Changes to an antibody Fv against Immunity protein 35

The target is Immunity protein 35 of a polymorphic toxin system from Actinomycetes.

Target sequence: MTEAMFDRKSLEAIGELLALGEQLGFGITFVPDAQGWEIGYMRGMGGGDLVAGYDLGDTARAALRPLHDLAARYEQARRDRER

Starting Fv, with VH and VL each numbered sequentially: VH: QVQLVQSGAEVKKPGSSVKVSCKASGGSLRVRYFGWVRQAPGQGLEWVGSVYGSYGSTNYARKFQGRVTITADKSSNIAYMELTSLRFEDTAVYYCARRGERERDDVITVRGFYLAVWGQGTTVTVSS VL: QSALTQPPSASGSPGQSVTISCTGTYNDIGFYEYVSWYQQHAGKVPKLMIFEDSKRPSGVPDRFSGSKSGNTASLTVSGLQAEDEADYYCSSYDIDLGSYVFGGGTKLTVL

Here is the predicted structure of the unmutated complex.
């Protein structure tokens, strides 16, 4: 089990998470634990959503939707504040 | 499914400290988040702070910065909130709480924006 | 002192609808992205009624509805029943501070 290779879609998901994090100024964390992987994203002093799974690739793909949702809401809040 | 059980009521003198525990059990306990909210008698809910993630990152409300320490035991599902230099106005019920979880395809998402599960509360009374 | 302002009380007769407002203390629209609502009966622990502005957890009746427009969120309780008499708190998560903020609470009385 320690020799699994990432497939292309998993690597693309990880790259997209990192790109969104850079774009938004969110920190992205990838933390191994006893049951697999934990991916978190946050801004400032707090924590945002956390996604946990057994496989890093599956977990990364699952984390895209929550991060996209957060990005959209953050952008909407910024636009509303500027009005 | 997830249950939060807190330690029992405390009576403390001004200037002392209190440490309240919160044990999570049942359901999925995969991702560790413990938030703390207090409620003084006849008053509303007030955020105290949290501990979150596998490294135990913390966030404390400004009002409590320097007086509160929130921790979680890595080997268990127990969190602690310690409040020092107690004052009469720290008399309150202290709740621990957890974020909502959604499991799909062996992946658990813990949403960061609401508190779905609450402990029964721990009454802390500060009196002479 | 709360960054979220709620009326201190609201009332209605059985079967009526009541709306409780929750407004940010700043005039900036959209200051808080997500709003949640909690119900607390006297002597009981708070219970989540609405999350992510308008979503209901399993087991919460659809007569509880939430909405948000600008920096104001609303909880509407339709078809009021006696058991709806409780305190109601709005809450939001401040993304930049990483903190939850609670409104001062609204005592709902069923007449």
């Amino acid at each position: 089990m320690t020799e699994a290779m990432f497939d292309r879609k998993s690597l693309e998901a990880i790259g997209e998470l990192l790109a969104l994090g850079e774009q938004l100024g969110f920190g992205i964390t990838f933390v191994p634990d006893a049951q697999g992987w934990e991916i978190g994203y946050m801004r400032g002093m707090g924590g945002g959503d956390l996604v946990a799974g057994y496989d890093l690739g599956d977990t990364a793909r699952a984390a895209l939707r929550p991060l996209h949702d957060l990005a959209a809401r953050y952008e909407q809040a910024r636009r509303d504040r500027e009005r | 499914q997830v249950q939060l059980v807190q330690s029992g009521a405390e009576v403390k003198k001004p200037g002392s400290s209190v440490k309240v525990s919160c044990k999570a059990s049942g359901g999925s306990l995969r991702v560790r988040y413990f938030g703390w909210v207090r409620q003084a008698p006849g008053q509303g809910l007030e955020w105290v702070g949290s501990v979150y993630g596998s490294y135990g990152s913390t966030n404390y409300a400004r009002k409590f910065q320097g007086r509160v320490t929130i921790t979680a035991d890595k080997s268990s599902n127990i969190a602690y909130m310690e409040l020092t230099s107690l004052r009469f106005e720290d008399t309150a019920v202290y709740y621990c709480a957890r974020r909502g979880e959604r499991e799909r395809d062996d992946v658990i998402t813990v949403r960061g924006f609401y508190l779905a599960v609450w402990g029964q509360g721990t009454t802390v009374t500060v009196s002479s | 002192q709360s960054a979220l302002t709620q009326p201190p009380s609201a009332s209605g007769s059985p079967g009526q609808s009541v709306t409780i407002s929750c407004t940010g203390t700043y005039n900036d629209i959209g200051f808080y992205e997500y709003v949640s609502w909690y119900q607390q009966h006297a002597g009981k622990v708070p219970k989540l009624m609405i999350f992510e502005d308008s979503k209901r957890p399993s087991g919460v009746p659809d007569r509880f509805s939430g909405s948000k427009s600008g920096n104001t969120a609303s909880l509407t309780v339709s078809g009021l029943q006696a058991e709806d008499e409780a305190d109601y708190y709005c809450s939001s998560y401040d993304i930049d501070l990483g903190s939850y903020v609670f409104g001062g609470g609204t005592k709902l009385t069923v007449l």

All structures and binding effects described here come from computational prediction, and none has been measured.

The first candidate combines VH Arg30Ser, VH Tyr52Ser and VL Glu33Gln, and comes out far behind the starting sequence in the prediction. At the start, VH Arg30 forms a salt bridge with target Asp33 and hydrogen bonds to the target backbone at Gln35 and Gly53. VH Tyr52 rests on target Gly47, and VL Glu33 on target Arg73. The candidate cannot be placed reliably, but serine is probably too short to replace either VH side chain.

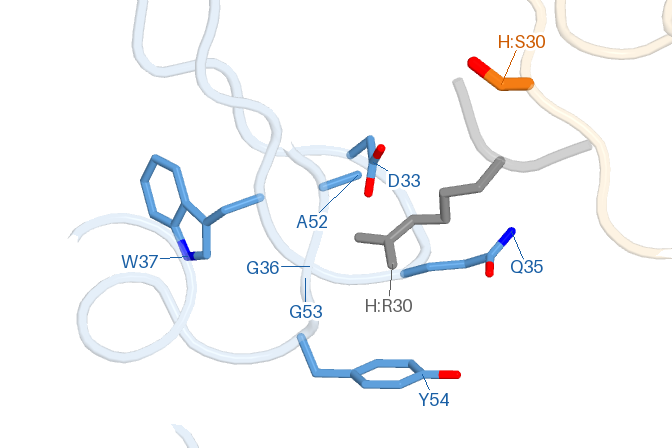
VH Arg30Ser is overlaid on the parent pose near target Asp33, Gln35 and Gly53, with the old side chain gray, the new one orange and target residues blue. Throughout, dashed lines are the polar contacts of just the one model drawn; the description keeps to bonds found in a majority of the models.

With VH Tyr55Thr, VL Asp28Pro and VL Asp96Arg, the Fv is predicted to bind far more weakly. In the parent sequence, VH Tyr55 lies against target Val31, VL Asp28 grazes target Arg81, and VL Asp96 pairs with target Arg43. The new pose is uncertain, though turning that salt bridge into a meeting of positive charges is a likely cost.

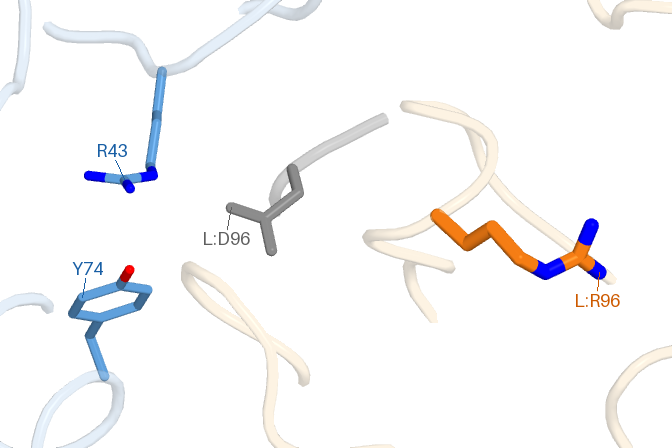
VL Asp96Arg is overlaid on the parent pose beside target Arg43 and Tyr74.

VH Arg30Ser, VH Tyr52Trp and VL Glu33Asp together come out behind in the prediction. The candidate again lacks the arginine that pairs with target Asp33, enlarges the ring over target Gly47, and shortens the acid beside target Arg73. Keeping an aromatic ring may be why it loses less than the first candidate, but VL position 33 also differs, and there is no dependable pose to consult.

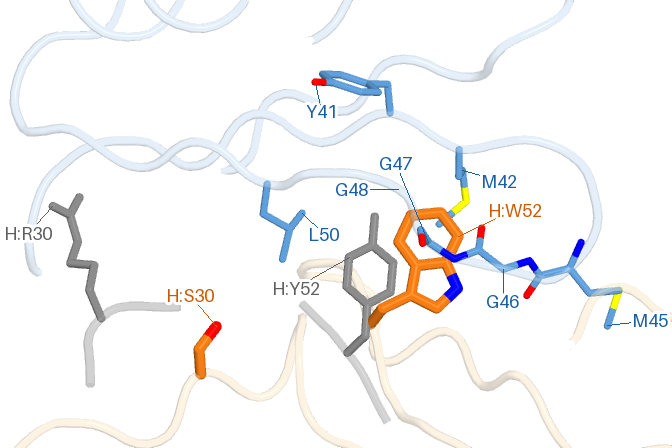
VH Arg30Ser and Tyr52Trp are overlaid on the parent pose, with target Tyr41, Gly47 and Gly48.

A candidate carrying VH Thr58Phe, VH Asn59Gly and VL Asp28Tyr is predicted to bind much more weakly. In the parent sequence, VH Thr58 has no lasting target contact, VH Asn59 only brushes target Met45 and Gly46, and VL Asp28 hardly reaches target Arg81. These marginal contacts do not explain the loss, and the new ones are unresolved.

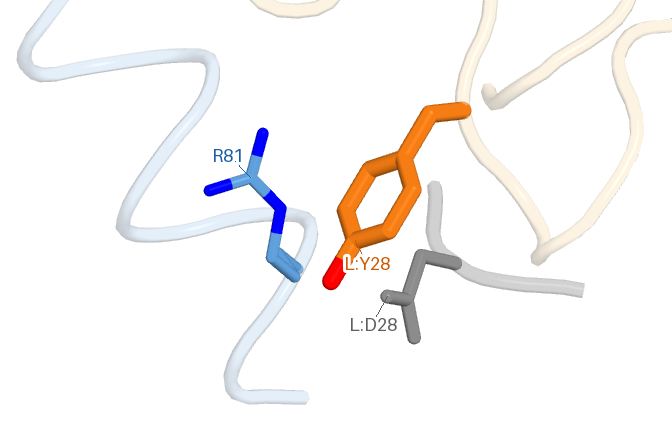
VL Asp28Tyr is overlaid on the parent pose near target Arg81.

The combination of VH Tyr52Gln, VH Arg99His and VL Gly98His falls far behind in the prediction. VH Arg99 has no steady target partner in the parent sequence, while VH Tyr52 covers target Gly47 and VL Gly98 just meets target Gly46. Glycines leave backbone exposed for a flat ring to lie on, so losing the tyrosine or crowding this stretch could hurt, although the candidate's placement is unclear.

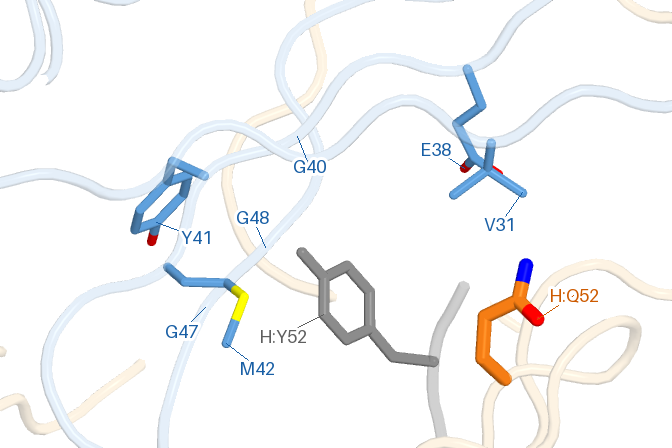
VH Tyr52Gln is shown with target Glu38, Gly47 and Gly48.

Much weaker binding is predicted for VL Gly30Ser, Ile95Val and Asp96Gly. In the parent sequence, VL Gly30 makes no steady contact, but VL Ile95 nestles against target Arg43, Leu70 and Tyr74, next to the salt bridge from VL Asp96. No trustworthy pose emerges. A smaller hydrophobic side chain and a missing charge plausibly weaken the same patch together.

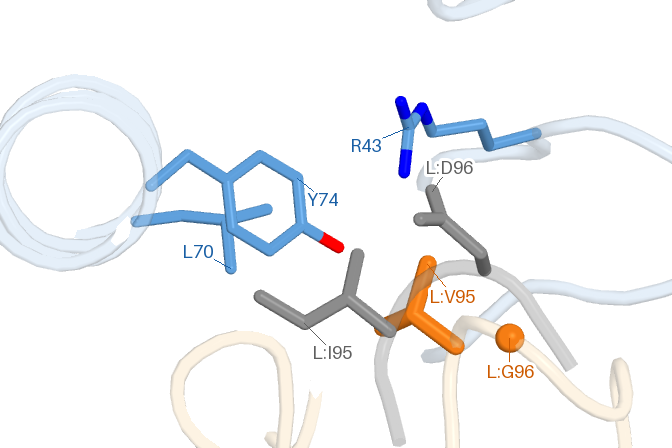
VL Ile95Val and Asp96Gly are shown with target Arg43, Leu70 and Tyr74.

VH Tyr52Leu, VL Ile29Val and VL Phe31Leu put the next candidate far behind in the prediction. Both original VL residues only skim the target helix around Arg81. That suggests the loss of the flat VH ring over target Gly47 as a cause, but the changes are not separated and the binding geometry is uncertain.

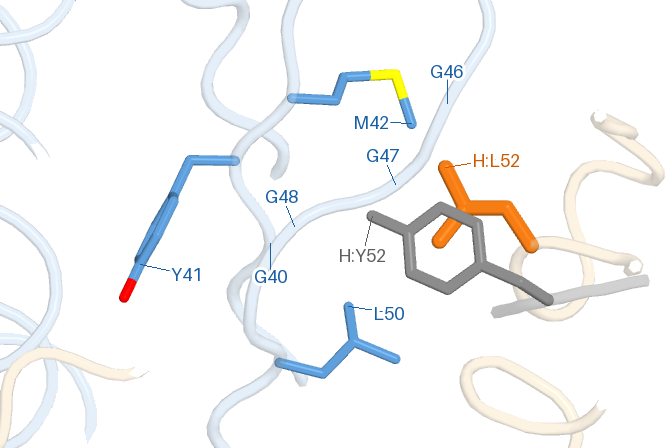
VH Tyr52Leu is overlaid on the parent pose near target Gly46, Gly47 and Gly48.

The candidate with VH Tyr52His, Ser54Asp and Asp106Ser is predicted to bind far more weakly. It shrinks the ring on target Gly47 and the side chain against target Tyr54. VH Ser54 originally hydrogen bonds to target Glu38 through both backbone and side chain, so aspartate there may repel the glutamate, though no reliable pose confirms this.

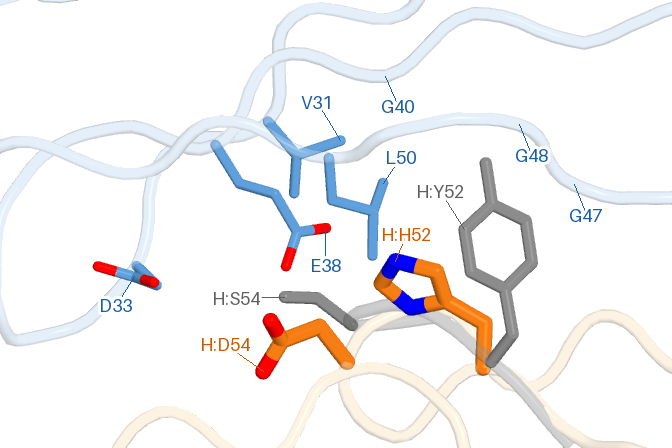
VH Tyr52His and Ser54Asp are overlaid on the parent pose near target Asp33, Glu38 and Gly47.

VH Ser54Glu, Val107Leu and Val110Ile come out far behind in the prediction. In the parent sequence, VH Val107 touches target Ala62, and VH Val110 pairs backbone to backbone with target Leu50. The new arrangement is unresolved. An acid near target Glu38 is again suspect, and larger side chains might also disturb the fit of CDR-H3 along the target strand.

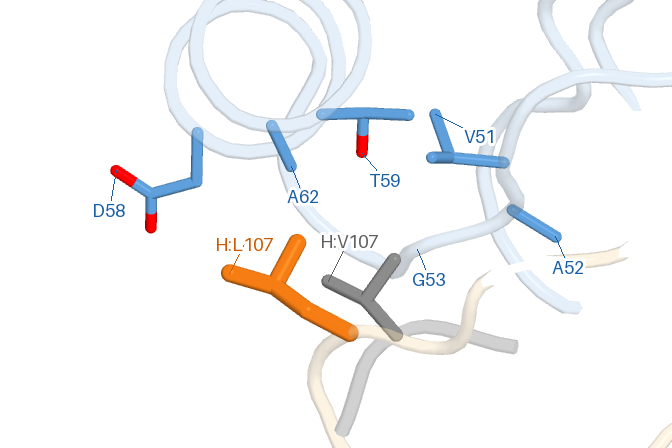
VH Val107Leu is shown with target Asp58, Thr59 and Ala62.

For VH Gly53Gln, VH Arg99Pro and VL Tyr34Gly, the prediction is weaker binding. VH Gly53 originally sits at the edge of contact with target Glu38, and VL Tyr34 leans on target Arg73. Removing that ring could cost packing, and proline could reshape CDR-H3, but the pose is too doubtful to say. The starting Fv remains the parent sequence.

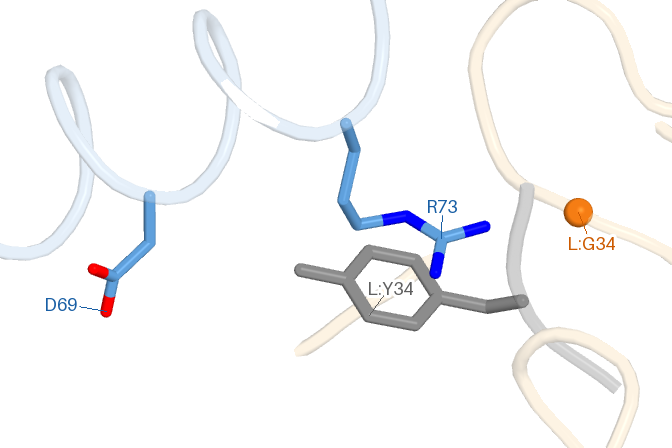
VL Tyr34Gly is shown with target Asp69 and Arg73.

A candidate carrying VH Leu29Phe, Tyr55Phe and Val107Asn comes out far ahead in the prediction and becomes the parent sequence. VH position 29 has no steady target contact before or after. VH Phe55 keeps the contact with target Val31, suggesting that the hydroxyl is dispensable. VH Asn107 lies against target Tyr54, where valine had met target Ala62. Elsewhere, VH Arg32 gains a salt bridge with target Glu38, and VH Ile108 reaches target Thr59. The loops may be seating better, but no single change can take the credit.

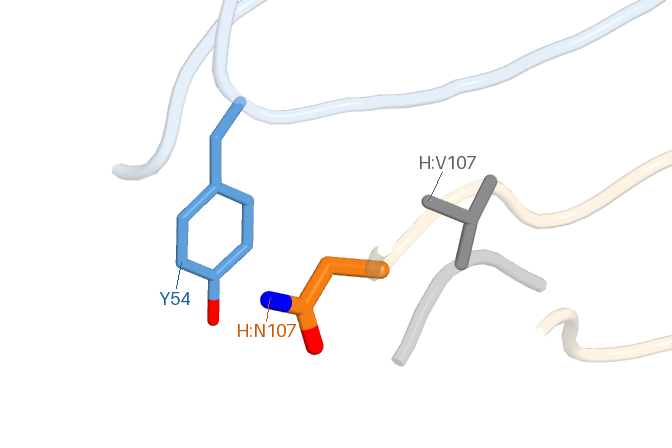
VH Val107Asn is shown beside target Tyr54, with the earlier binder overlaid on the new pose.

Adding VH Val31Asn, VH Arg32Tyr and VL Phe31Leu gives a candidate predicted to bind more tightly, and all three changes are carried forward. VH position 31 still has no steady target partner. VH Tyr32 trades the arginine's salt bridges with target Asp33 and Glu38 for a hydrogen bond to Asp33, while still lying against Glu38, so a positive charge seems unnecessary here. VL Leu31 settles against target Ala77 and Arg81, where phenylalanine had no lasting contact. VH Ser54 and Phe55 also gain packing with target Asp33 and Pro32, respectively. The same VL change appeared earlier with VH Tyr52Leu, so that loss may reflect its companions or the different parent sequence.

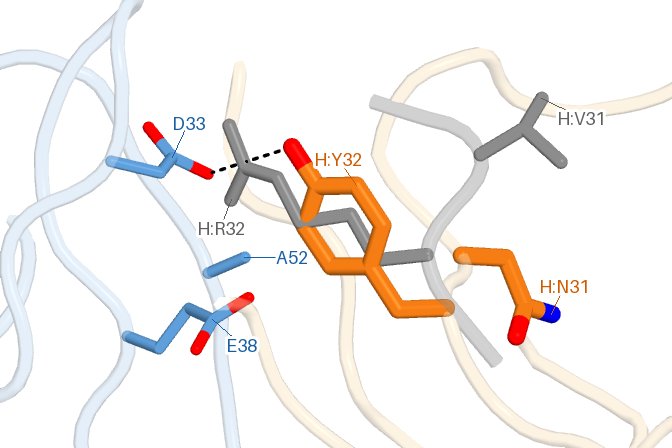
VH Arg32Tyr and Val31Asn are shown with target Asp33, Glu38 and Ala52.

VH Asn107Ile, VH Ile108Val and VL Tyr34Phe fall far behind this new parent sequence in the prediction. Before the changes, VH Asn107 meets target Tyr54, VH Ile108 fits against target Thr59 and Ala62, and VL Tyr34 hydrogen bonds to target Asp69 while touching Leu70 and Arg73. The candidate has no dependable pose, but phenylalanine cannot supply that hydrogen bond, and valine has less reach toward the helix.

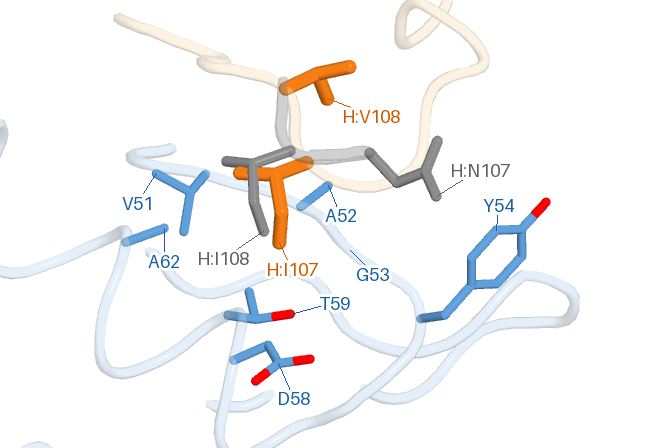
VH Ile108Val and Asn107Ile are shown with target Tyr54, Thr59 and Ala62.

With VH Asn107Lys, VH Phe113Leu and VL Gly98Ser, binding is predicted to be much weaker. VH Lys107 still meets target Tyr54, VH Ile108 gains contact with target Asp58, and VL Ser98 adds hydrogen bonds to target Tyr41 and the Gly47 backbone. However, VH Leu113 scarcely reaches target Leu70, whereas phenylalanine covered both Leu50 and Leu70. VH Ser54 and Phe55 also lose contacts around target Pro32 and Asp33. The new polar contacts apparently cannot make up for these losses.

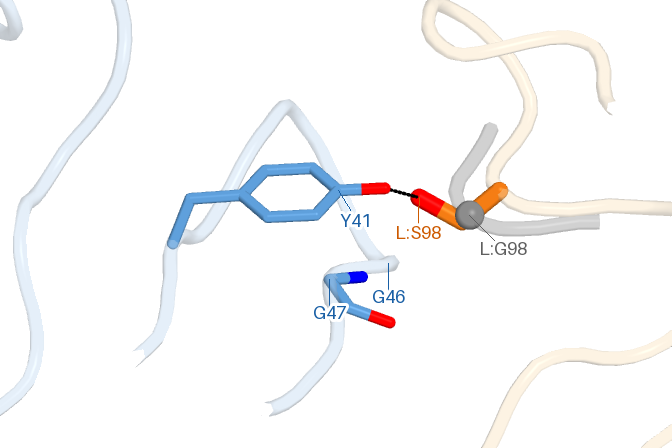
VL Gly98Ser is shown with target Tyr41, Gly46 and Gly47.

The candidate with VH Tyr52Thr, VH Asn59Leu and VL Tyr93Trp comes out far behind in the prediction. Both original VH residues hydrogen bond to the backbone of target Gly47, whereas threonine makes no steady contact and leucine merely grazes target Met45. VL Trp93 lies on target Gly46, giving up the tyrosine's hydrogen bond and packing with target Tyr41. VH Arg30 also loses its bonds to the target backbone, and VH Tyr32 its packing with target Glu38, which suggests that the disturbance spreads.

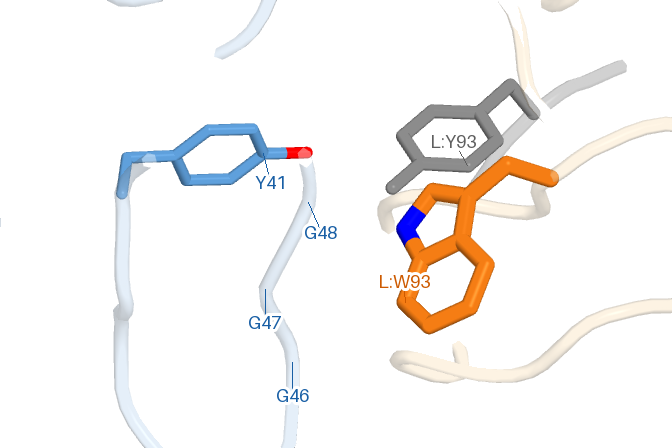
VL Tyr93Trp is shown with target Tyr41, Gly46 and Gly47.

The best design overall carries VH Leu29Phe, Val31Asn, Arg32Tyr, Tyr55Phe and Val107Asn, together with VL Phe31Leu. It is predicted to bind far more tightly than the starting Fv, in a confidently modelled complex where VH Phe29 also rests on target Tyr54.

Final sequence: VH: QVQLVQSGAEVKKPGSSVKVSCKASGGSFRNYYFGWVRQAPGQGLEWVGSVYGSFGSTNYARKFQGRVTITADKSSNIAYMELTSLRFEDTAVYYCARRGERERDDNITVRGFYLAVWGQGTTVTVSS VL: QSALTQPPSASGSPGQSVTISCTGTYNDIGLYEYVSWYQQHAGKVPKLMIFEDSKRPSGVPDRFSGSKSGNTASLTVSGLQAEDEADYYCSSYDIDLGSYVFGGGTKLTVL

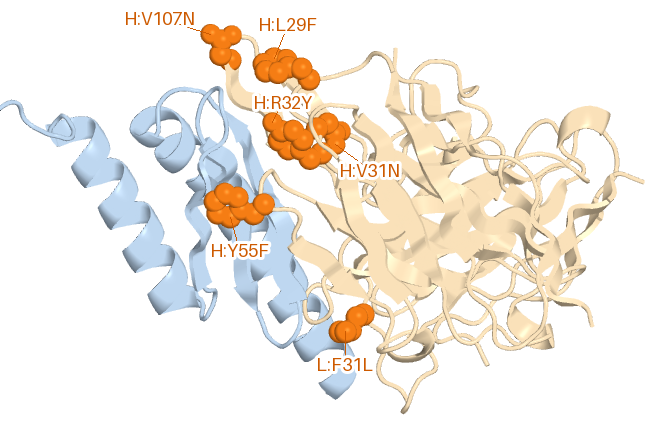
The whole final complex is shown with the target pale blue, the binder pale orange and the side chains that differ from the start as orange spheres.

The predictions favor a binder whose CDR-H3 backbone pairs with the target strand at Leu50 and Ala52, flanked by substantial hydrophobic side chains: VH Ile108 against target Thr59 and Ala62, VH Phe113 across target Leu50 and Leu70, and VL Ile95 by target Leu70 and Tyr74. They favor complementary charges, with VH Arg30 at target Asp33, VH Arg99 and Arg111 at target Asp49, VL Asp96 at target Arg43, and VL Asp53 at target Arg73. Tyrosine suits VH positions 32 and 52 and VL positions 34 and 93, where it both packs and hydrogen bonds. The favored combination also has phenylalanine at VH 55, asparagine at VH 59 and 107, and leucine at VL 31.

Because every change comes in a group, advice on any one position is an inference. With that limit, the predictions favor keeping VH Tyr52 over the target's glycine-rich stretch, avoiding acids at VH 54, preserving the charges of VH Arg30 and VL Asp96, and avoiding smaller side chains at VH 108, VH 113 and VL 95.